A phenylalanine, preceded along its helix by a cluster of histidines, marked the binding site on the target, a bacterial DUF721 domain-containing protein. The binder was an antibody Fv. All complexes described here were modeled, and all binding outcomes were predicted from them rather than measured.

Target sequence: MTRKREPLKKPVHIADVLKNALTAYRAEGDTELMKVWSLWKGVVGHGIAENTRASAFKGNLLIVHVSSSAWIHHLHFLKQELISKLNDALGKDLVGDIKFKIGPL

Starting design: VH: QVQLVQSGAEVKKPGASVKVSCKASGYTSLPQIIHWVRQAPGQGLEWMGYIAMEIDVTKYHQNFKDRVTMTRDTSISTAYMELSRLRSDDTAVYYCARNGVKDYTGIFMAYWGQGTTVTVSS VL: DIVMSQSPSSLSASVGDRVTITCKSSQSLYDSEFSRNSLAWYQQKPGKSPKLLIYWASSLESGVPDRFSGSGSGTDFTLTISSLQPEDFATYYCQQTYSGITFGQGTKLEIK

Here is the predicted structure of the unmutated complex.
Amino acid sequence: MTRKREPLKKPVHIADVLKNALTAYRAEGDTELMKVWSLWKGVVGHGIAENTRASAFKGNLLIVHVSSSAWIHHLHFLKQELISKLNDALGKDLVGDIKFKIGPL
Amino acid sequence: QVQLVQSGAEVKKPGASVKVSCKASGYTSLPQIIHWVRQAPGQGLEWMGYIAMEIDVTKYHQNFKDRVTMTRDTSISTAYMELSRLRSDDTAVYYCARNGVKDYTGIFMAYWGQGTTVTVSS
Amino acid sequence: DIVMSQSPSSLSASVGDRVTITCKSSQSLYDSEFSRNSLAWYQQKPGKSPKLLIYWASSLESGVPDRFSGSGSGTDFTLTISSLQPEDFATYYCQQTYSGITFGQGTKLEIK
């Protein structure tokens, strides 16, 4: 007797697993970074957006370039609220922390 | 040069709500953080929360989070604080305060409104 | 919340005196990102709004007389008035901005 009542799972080929994993990493990473870029102005507003640029992820750390050091303390002070607002707009807890640094916009 | 002008005194009954306005003039480049601080008669300063005007995010002190709403209208450079379900111990002067622009340390309250007296009595 | 404790709660002093007010926080206010302590001092006269005196523990706000100074680090901070003037009789508050925002309970400085 028999476990015949359990649904059969789809066969999993190593090539399909590799392809799906690589596609998911690249598509999710590209999509999420592009979503951050598209959402940034809406999250921070026009004035802040003109002086900042979300530039990269390092894991769950978002790197944001700012035009001058004058911005760093204000944005650092607002950091947790910015993370919350950005993650809400993304629909998931993608951003764990933000690092603000002077850099190219 | 930055000036914060608040709405006038209010007298309210317990259970009512009050909405205080804070209009900023002498606008600066950014960011603008408006804090709300109250002071009961003969008492110290009590931070209630802030609103970051440009990004429309708020942070409330735990003691007020269920009763306070902070909003803004950037077209008239005005922040609002609304406190609901008023009690007699909400009688206080309510201040708005703003970060400085000179030192870019920003979060320190360099500019203060004149205060709004809210009296809650039967 | 970080608790801010001021000492003394009140004091009487004469014009010309050196006055020291202390503020202790329940945890360190040192912010390694800025190599500064997230502490400010405010002055409030009766019927008036508070006025920022000192920020980052020791930086003097523009327009504040240099008889005011701030010192300390970590959890222990001091406001000093080197030679008290008649206009200095007020209530003084420390404030932390390291995690949330809290004020000390205030120190009332009165004329003797």

Binder residues carry the prefix HC (heavy chain) or LC (light chain), and residues without a prefix belong to the target. Numbering runs sequentially along each chain and follows no antibody scheme.

In the starting model, HC CDR1 and CDR2 covered a hydrophobic surface that included Val44, Ile48, Trp71, Phe77 and Leu78. HC CDR3 and the LC met the histidines, while HC Lys59 and LC Glu33 formed salt bridges with Glu81 and Lys99, respectively. Each step was built on and compared with the best design so far, called the reference.

## Step 1: HC G106L

HC G106L was predicted to weaken binding greatly. HC Gly106, in CDR3, had only grazed His73 and His74, and with leucine there the complex could not be modeled reliably. The loop may have needed glycine's small size or backbone freedom.

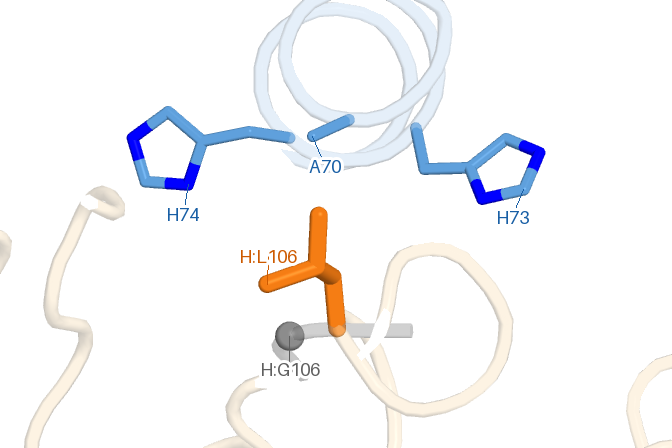
HC G106L near Ala70, His73 and His74, with the old side chain in gray, the new one in orange and target residues in blue. Each close-up shows one of several predicted models, with close polar atoms joined by dashes; the text counts only contacts that most of the models share.

## Step 2: HC K59Y

With HC K59Y, computed binding went down sharply. The CDR2 lysine had formed a salt bridge with Glu81, and the variant gave no dependable structure. Tyrosine cannot supply the positive charge, a likely reason for the loss.

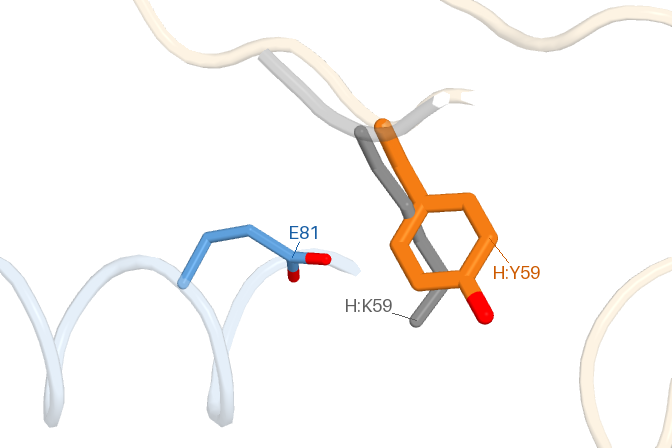
HC K59Y beside Glu81.

## Step 3: HC T58D

HC T58D was computed to be strongly unfavorable. HC Thr58 had no consistent contact with the target and the variant's placement was uncertain, so contacts did not explain the result. The added negative charge may have disturbed CDR2 or its neighbor HC Lys59.

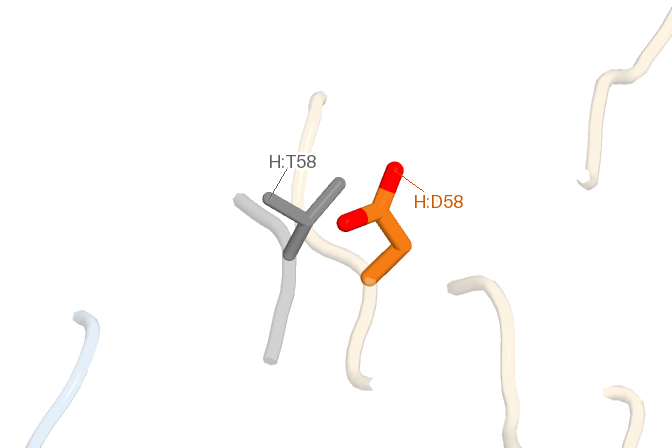
HC T58D, with no target residue near enough to be drawn.

## Step 4: HC H35V and LC W56T

The design with HC H35V and LC W56T was far less likely to bind, by the model. HC His35 had brushed Phe77, and LC Trp56 had rested against His73. No reliable complex emerged with the smaller side chains. Losing the aromatic face at His73 was a plausible cause, but the replacements were not tested separately.

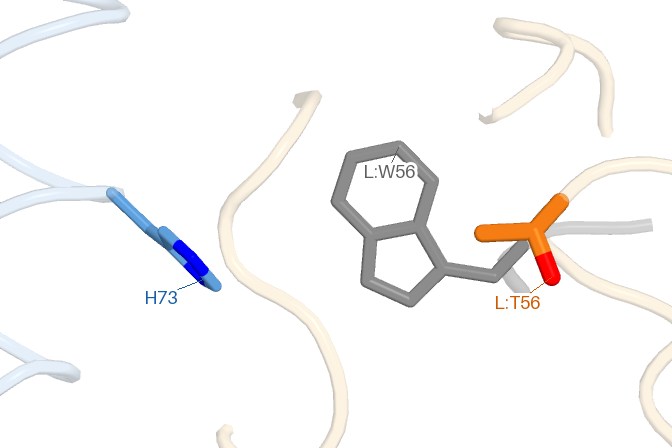
LC W56T beside His73.

## Step 5: HC Y104G

HC Y104G left computed binding essentially unchanged. Both tyrosine and glycine made only marginal contact with His73. Elsewhere in CDR3, hydrogen bonds appeared from the HC Gly100 backbone to His74 and from HC Asp103 to His73, while HC Ile107 lost its packing against His73. These shifts may have offset each other, and the starting design remained the reference.

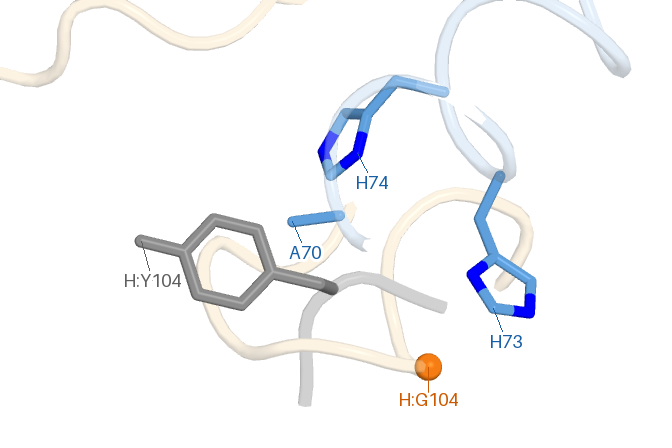
HC Y104G near Ala70, His73 and His74.

## Step 6: HC I55M

HC I55M was predicted to strengthen binding, and this design became the reference. The CDR2 isoleucine had lain against Val43, Val44 and Leu82. Methionine exchanged the Val43 contact for Ile48, keeping the others and the backbone hydrogen bond to Lys85. Its longer, unbranched side chain probably adapted better to this hydrophobic patch between helices.

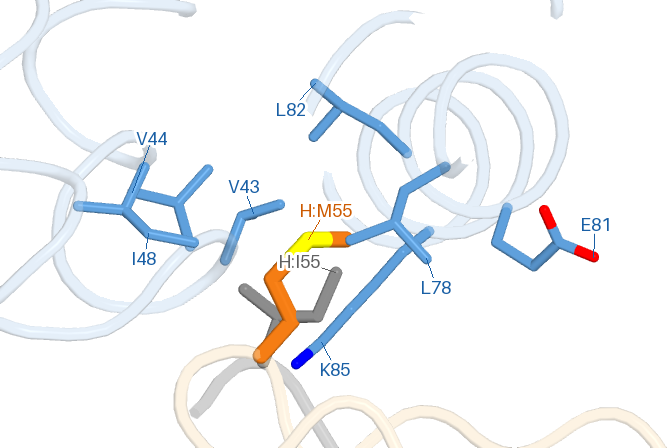
HC I55M among Val43, Val44, Ile48, Leu78, Leu82 and Lys85.

## Step 7: HC I33V and HC D103T

The predicted effect of HC I33V with HC D103T was strongly negative. HC Ile33 had covered Phe77 and Leu78, and HC Asp103 had touched Ala70. The variant could not be placed with confidence. Either a shorter hydrophobic reach in CDR1 or the loss of the CDR3 carboxylate could have contributed.

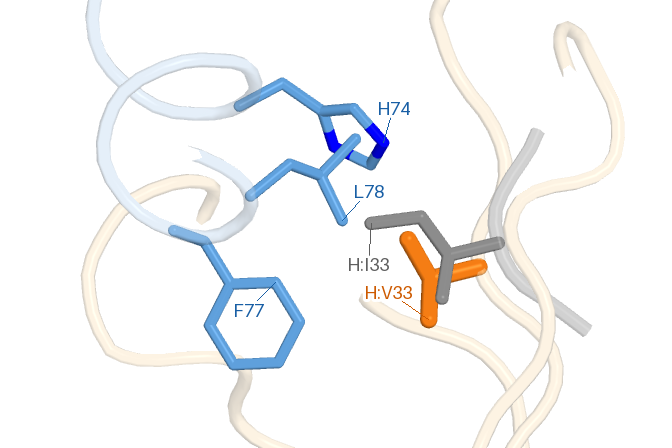
HC I33V near His74, Phe77 and Leu78.

## Step 8: HC I33Y and HC A52M

Together, HC I33Y and HC A52M sent computed binding far down. HC Ile33 and HC Ala52 had both met Leu78, with the isoleucine also reaching Phe77. No trustworthy complex was obtained, perhaps because enlarging both side chains crowded the same part of the helix.

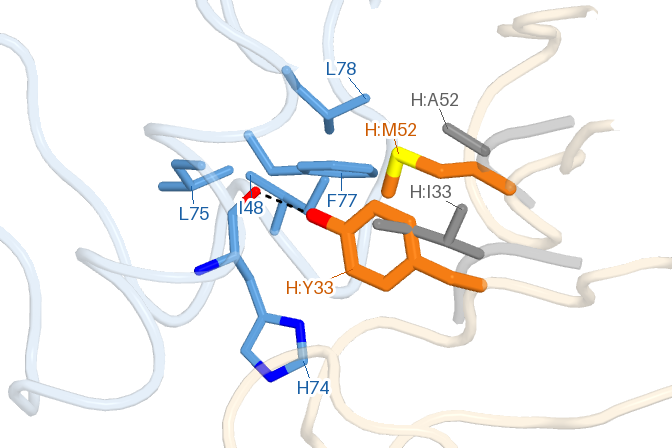
HC I33Y and HC A52M near Ile48, His74, Leu75, Phe77 and Leu78.

## Step 9: HC L30V and LC T97Y

Combining HC L30V with LC T97Y was computed to be highly unfavorable. In the reference, HC Leu30 leaned on Ala70 and LC Thr97 skimmed Phe77. The variant had no well-defined binding mode, leaving it unclear whether the shorter HC side chain or the bulky LC ring was responsible.

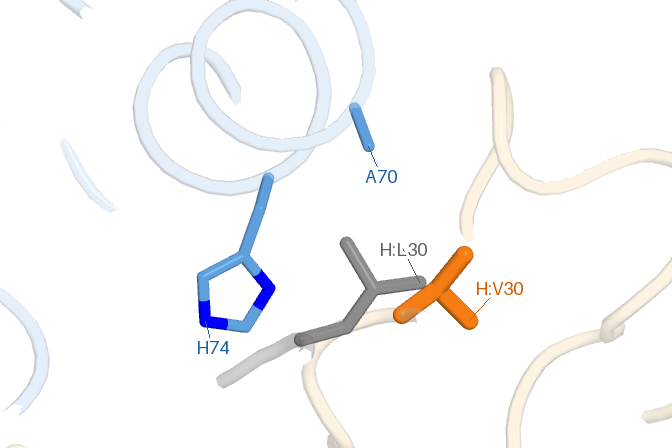
HC L30V near Ala70 and His74.

## Step 10: HC M55L and HC D103F

HC M55L with HC D103F was predicted to weaken binding. Leucine kept Val44, Ile48 and the backbone bond to Lys85, but contacted Leu78 instead of Leu82. Phenylalanine retained the aspartate's contact with Ala70 and added packing and a backbone hydrogen bond at His73. The contacts offered no clear explanation, although leucine's branched shape or the lost negative charge may have mattered.

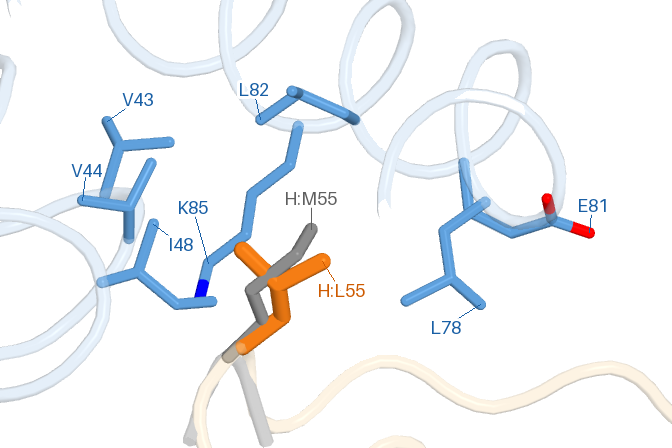
HC M55L among Val44, Ile48, Leu78, Leu82 and Lys85.

## Step 11: HC S29F and HC L30I

By the model, HC S29F with HC L30I made the design much less likely to bind. HC Ser29 had been at the edge of Trp71, and HC Leu30 against Ala70. The new contacts could not be established. Added bulk or branching near the backbone might have reshaped CDR1.

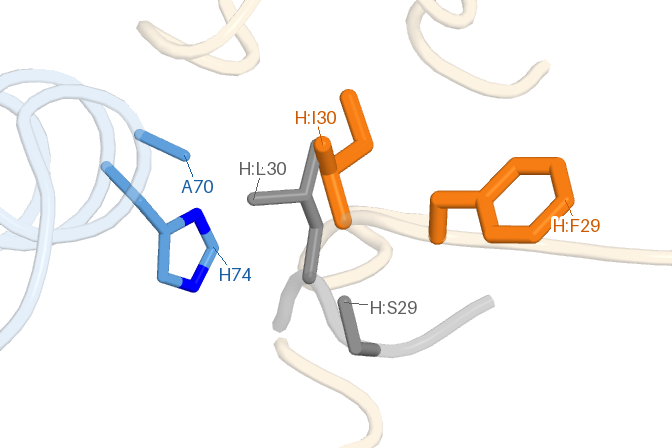
HC S29F and HC L30I near Ala70 and His74.

## Step 12: HC Y50V and HC D103E

With HC Y50V and HC D103E, computed binding went up sharply, and both joined HC I55M in the reference. HC Tyr50 had pressed against Phe77 and Leu78 and hydrogen-bonded to Glu81, whereas valine scarcely reached the target. HC Glu103 kept the Ala70 contact and gained a hydrogen bond to Ser69, plausibly through its extra methylene group.

The surrounding packing also shifted. HC Lys59 gained Phe77 and Leu78, and HC Met55 gained Leu75, while HC Ile33 lost its packing with Phe77 and Leu78 and HC Ala52 withdrew from Leu78. Removing the tyrosine ring may have let the helix settle against the lysine's hydrocarbon stem, but neither replacement could be credited alone.

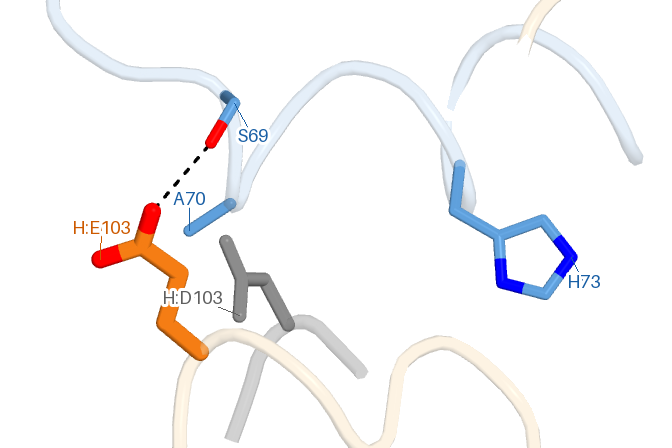
HC D103E near Ser69, Ala70 and His73.

## Step 13: HC M55I and HC G106P

HC M55I with HC G106P had a large negative predicted effect. Isoleucine held Val44 and Ile48 but gave up Leu75, Leu78 and the backbone bond to Lys85. Proline engaged His73 more fully than glycine had, yet HC Ile107 lost its packing and backbone bond there, and HC Glu103 left Ala70. New contacts from HC Ile33 and HC Val50 to Phe77, and from HC Tyr104 to Ala70, did not compensate. Shorter reach in CDR2 and a stiffer CDR3 were both possible causes.

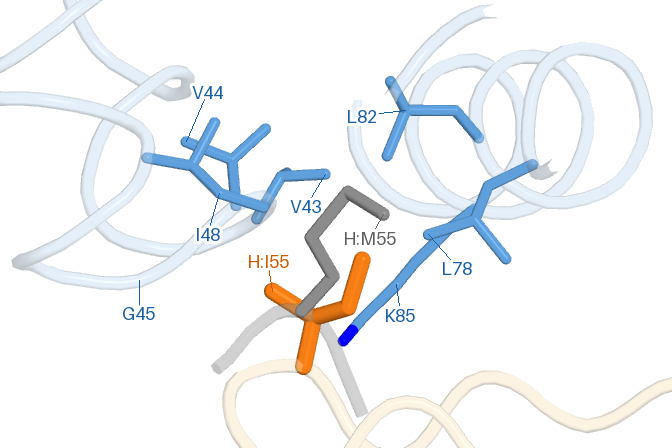
HC M55I among Val44, Ile48, Leu78, Leu82 and Lys85.

## Step 14: HC A52K

HC A52K was computed to be very unfavorable. The alanine had been in slight contact with Leu78, and the lysine variant yielded no credible complex. A long, charged side chain was probably hard to accommodate beside this hydrophobic surface.

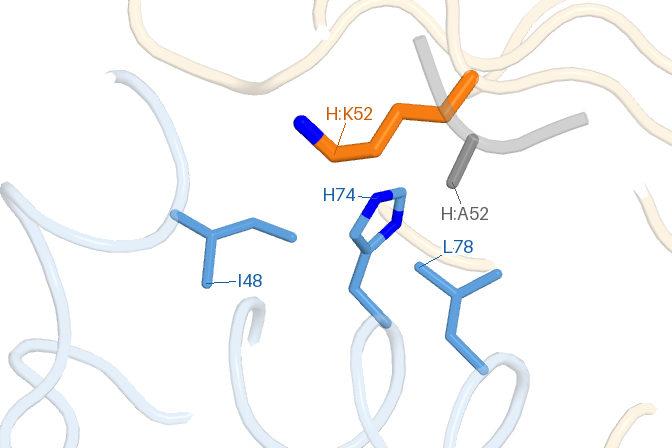
HC A52K near Ile48, His74 and Leu78.

## Step 15: LC G100F

LC G100F was predicted to weaken binding severely. Phenylalanine, like glycine before it, only grazed Phe77, so the contacts did not account for the drop. LC CDR3 may have relied on glycine for its shape.

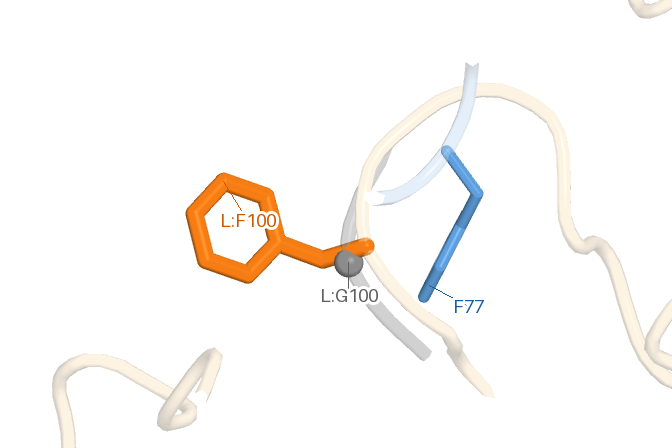
LC G100F beside Phe77.

## Step 16: HC D56K

Computed binding went down with HC D56K. Neither side chain made more than a glancing contact with Lys85. Because charges act beyond contact distance, the reversal may have turned an attraction to that lysine into repulsion.

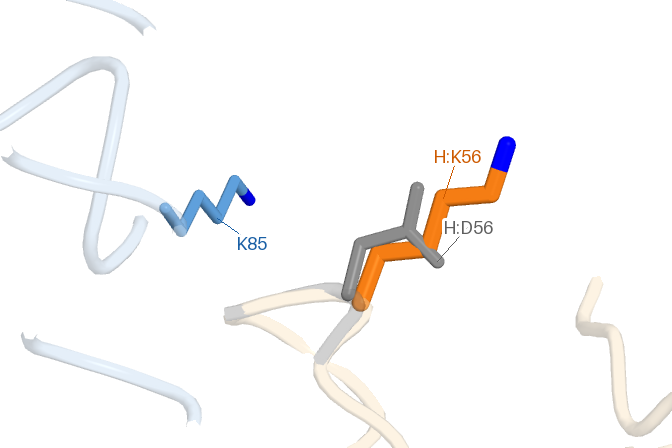
HC D56K beside Lys85.

## Step 17: HC K59Y

Applied to the current reference, HC K59Y again left the design far less likely to bind, by the model. The lysine now lay along Phe77, Leu78 and Glu81 as well as forming its salt bridge. Tyrosine gave no reliable structure, suggesting that a neutral ring could not replace a flexible stem with a charged tip.

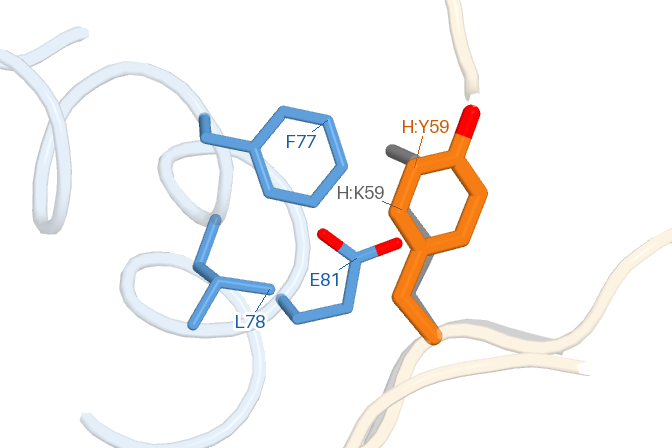
HC K59Y near Phe77, Leu78 and Glu81.

## Step 18: HC K59R and LC I101Q

For HC K59R with LC I101Q, the predicted effect was strongly negative. Arginine preserved the Glu81 salt bridge and hydrogen-bonded to the Phe77 backbone, but lost the lysine's packing. LC Gln101 hardly reached Phe77, which the isoleucine had covered. HC Ile33 moved from His74 to Phe77 and Leu78, and HC Leu30 gained His74, while HC Met55 lost Leu75 and HC Ile107 lost its backbone bond to His73. Keeping the charge was thus insufficient in this pair, possibly because both new side chains packed less well against Phe77.

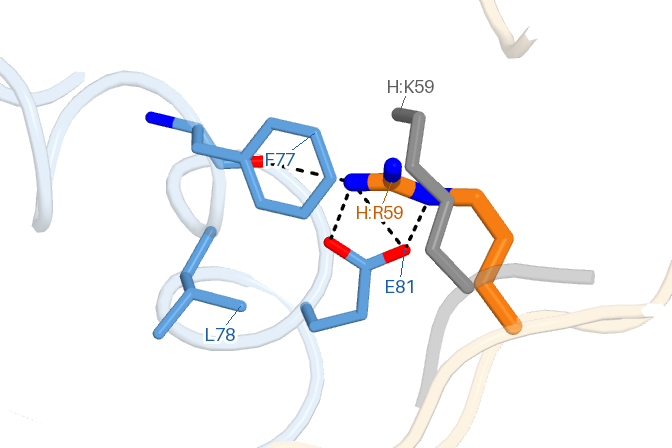
HC K59R near Phe77, Leu78 and Glu81.

## The final design

The best design came from step 12 and carried HC Y50V, HC I55M and HC D103E. By the model, it was far more likely to bind than the starting design, although confidence in its interface was only moderate.

Final sequence: VH: QVQLVQSGAEVKKPGASVKVSCKASGYTSLPQIIHWVRQAPGQGLEWMGVIAMEMDVTKYHQNFKDRVTMTRDTSISTAYMELSRLRSDDTAVYYCARNGVKEYTGIFMAYWGQGTTVTVSS VL: DIVMSQSPSSLSASVGDRVTITCKSSQSLYDSEFSRNSLAWYQQKPGKSPKLLIYWASSLESGVPDRFSGSGSGTDFTLTISSLQPEDFATYYCQQTYSGITFGQGTKLEIK

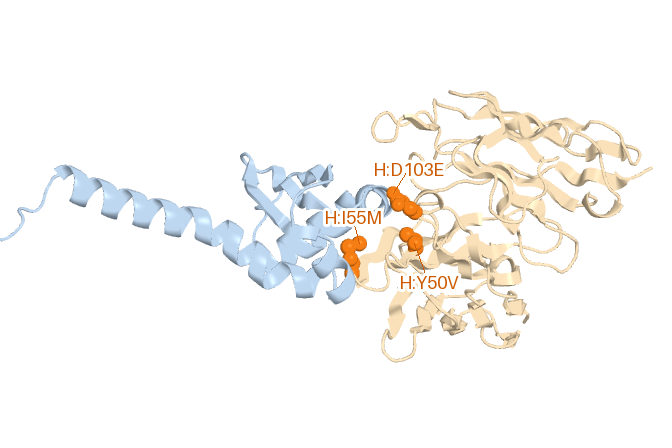
The final complex, with the target in pale blue, the binder in pale orange and side chains that differ from the start as orange spheres.

## What the predictions favored

The predictions favored flexible hydrophobic packing with complementary charges alongside. HC Met55, the only individually demonstrated gain in predicted binding, supplied a long, unbranched side chain for Val44, Ile48, Leu75 and Leu78. HC Lys59 paired with Glu81 and helped surround Phe77, together with HC Trp47, HC Ile107 and LC Ile101. A small HC Val50 and a longer acidic HC Glu103, which reached Ser69, were favored as a pair.

Nonpolar and aromatic side chains covered the histidines in the final model: HC Ile107, HC Phe108, LC Phe34 and LC Trp56 at His73, and HC Pro31, HC Ile33 and HC Ile107 at His74. LC Glu33 paired with Lys99. None of these residues was varied alone.

The predictions argued against tyrosine at HC 59, lysine at HC 52 or HC 56, aspartate at HC 58, and bulky replacements for HC Gly106 or LC Gly100. Changes to HC CDR1 were also unfavorable, though always tested in pairs. Overall, they favored keeping those small loop residues and the existing charge pattern, even where direct contact with the target was slight.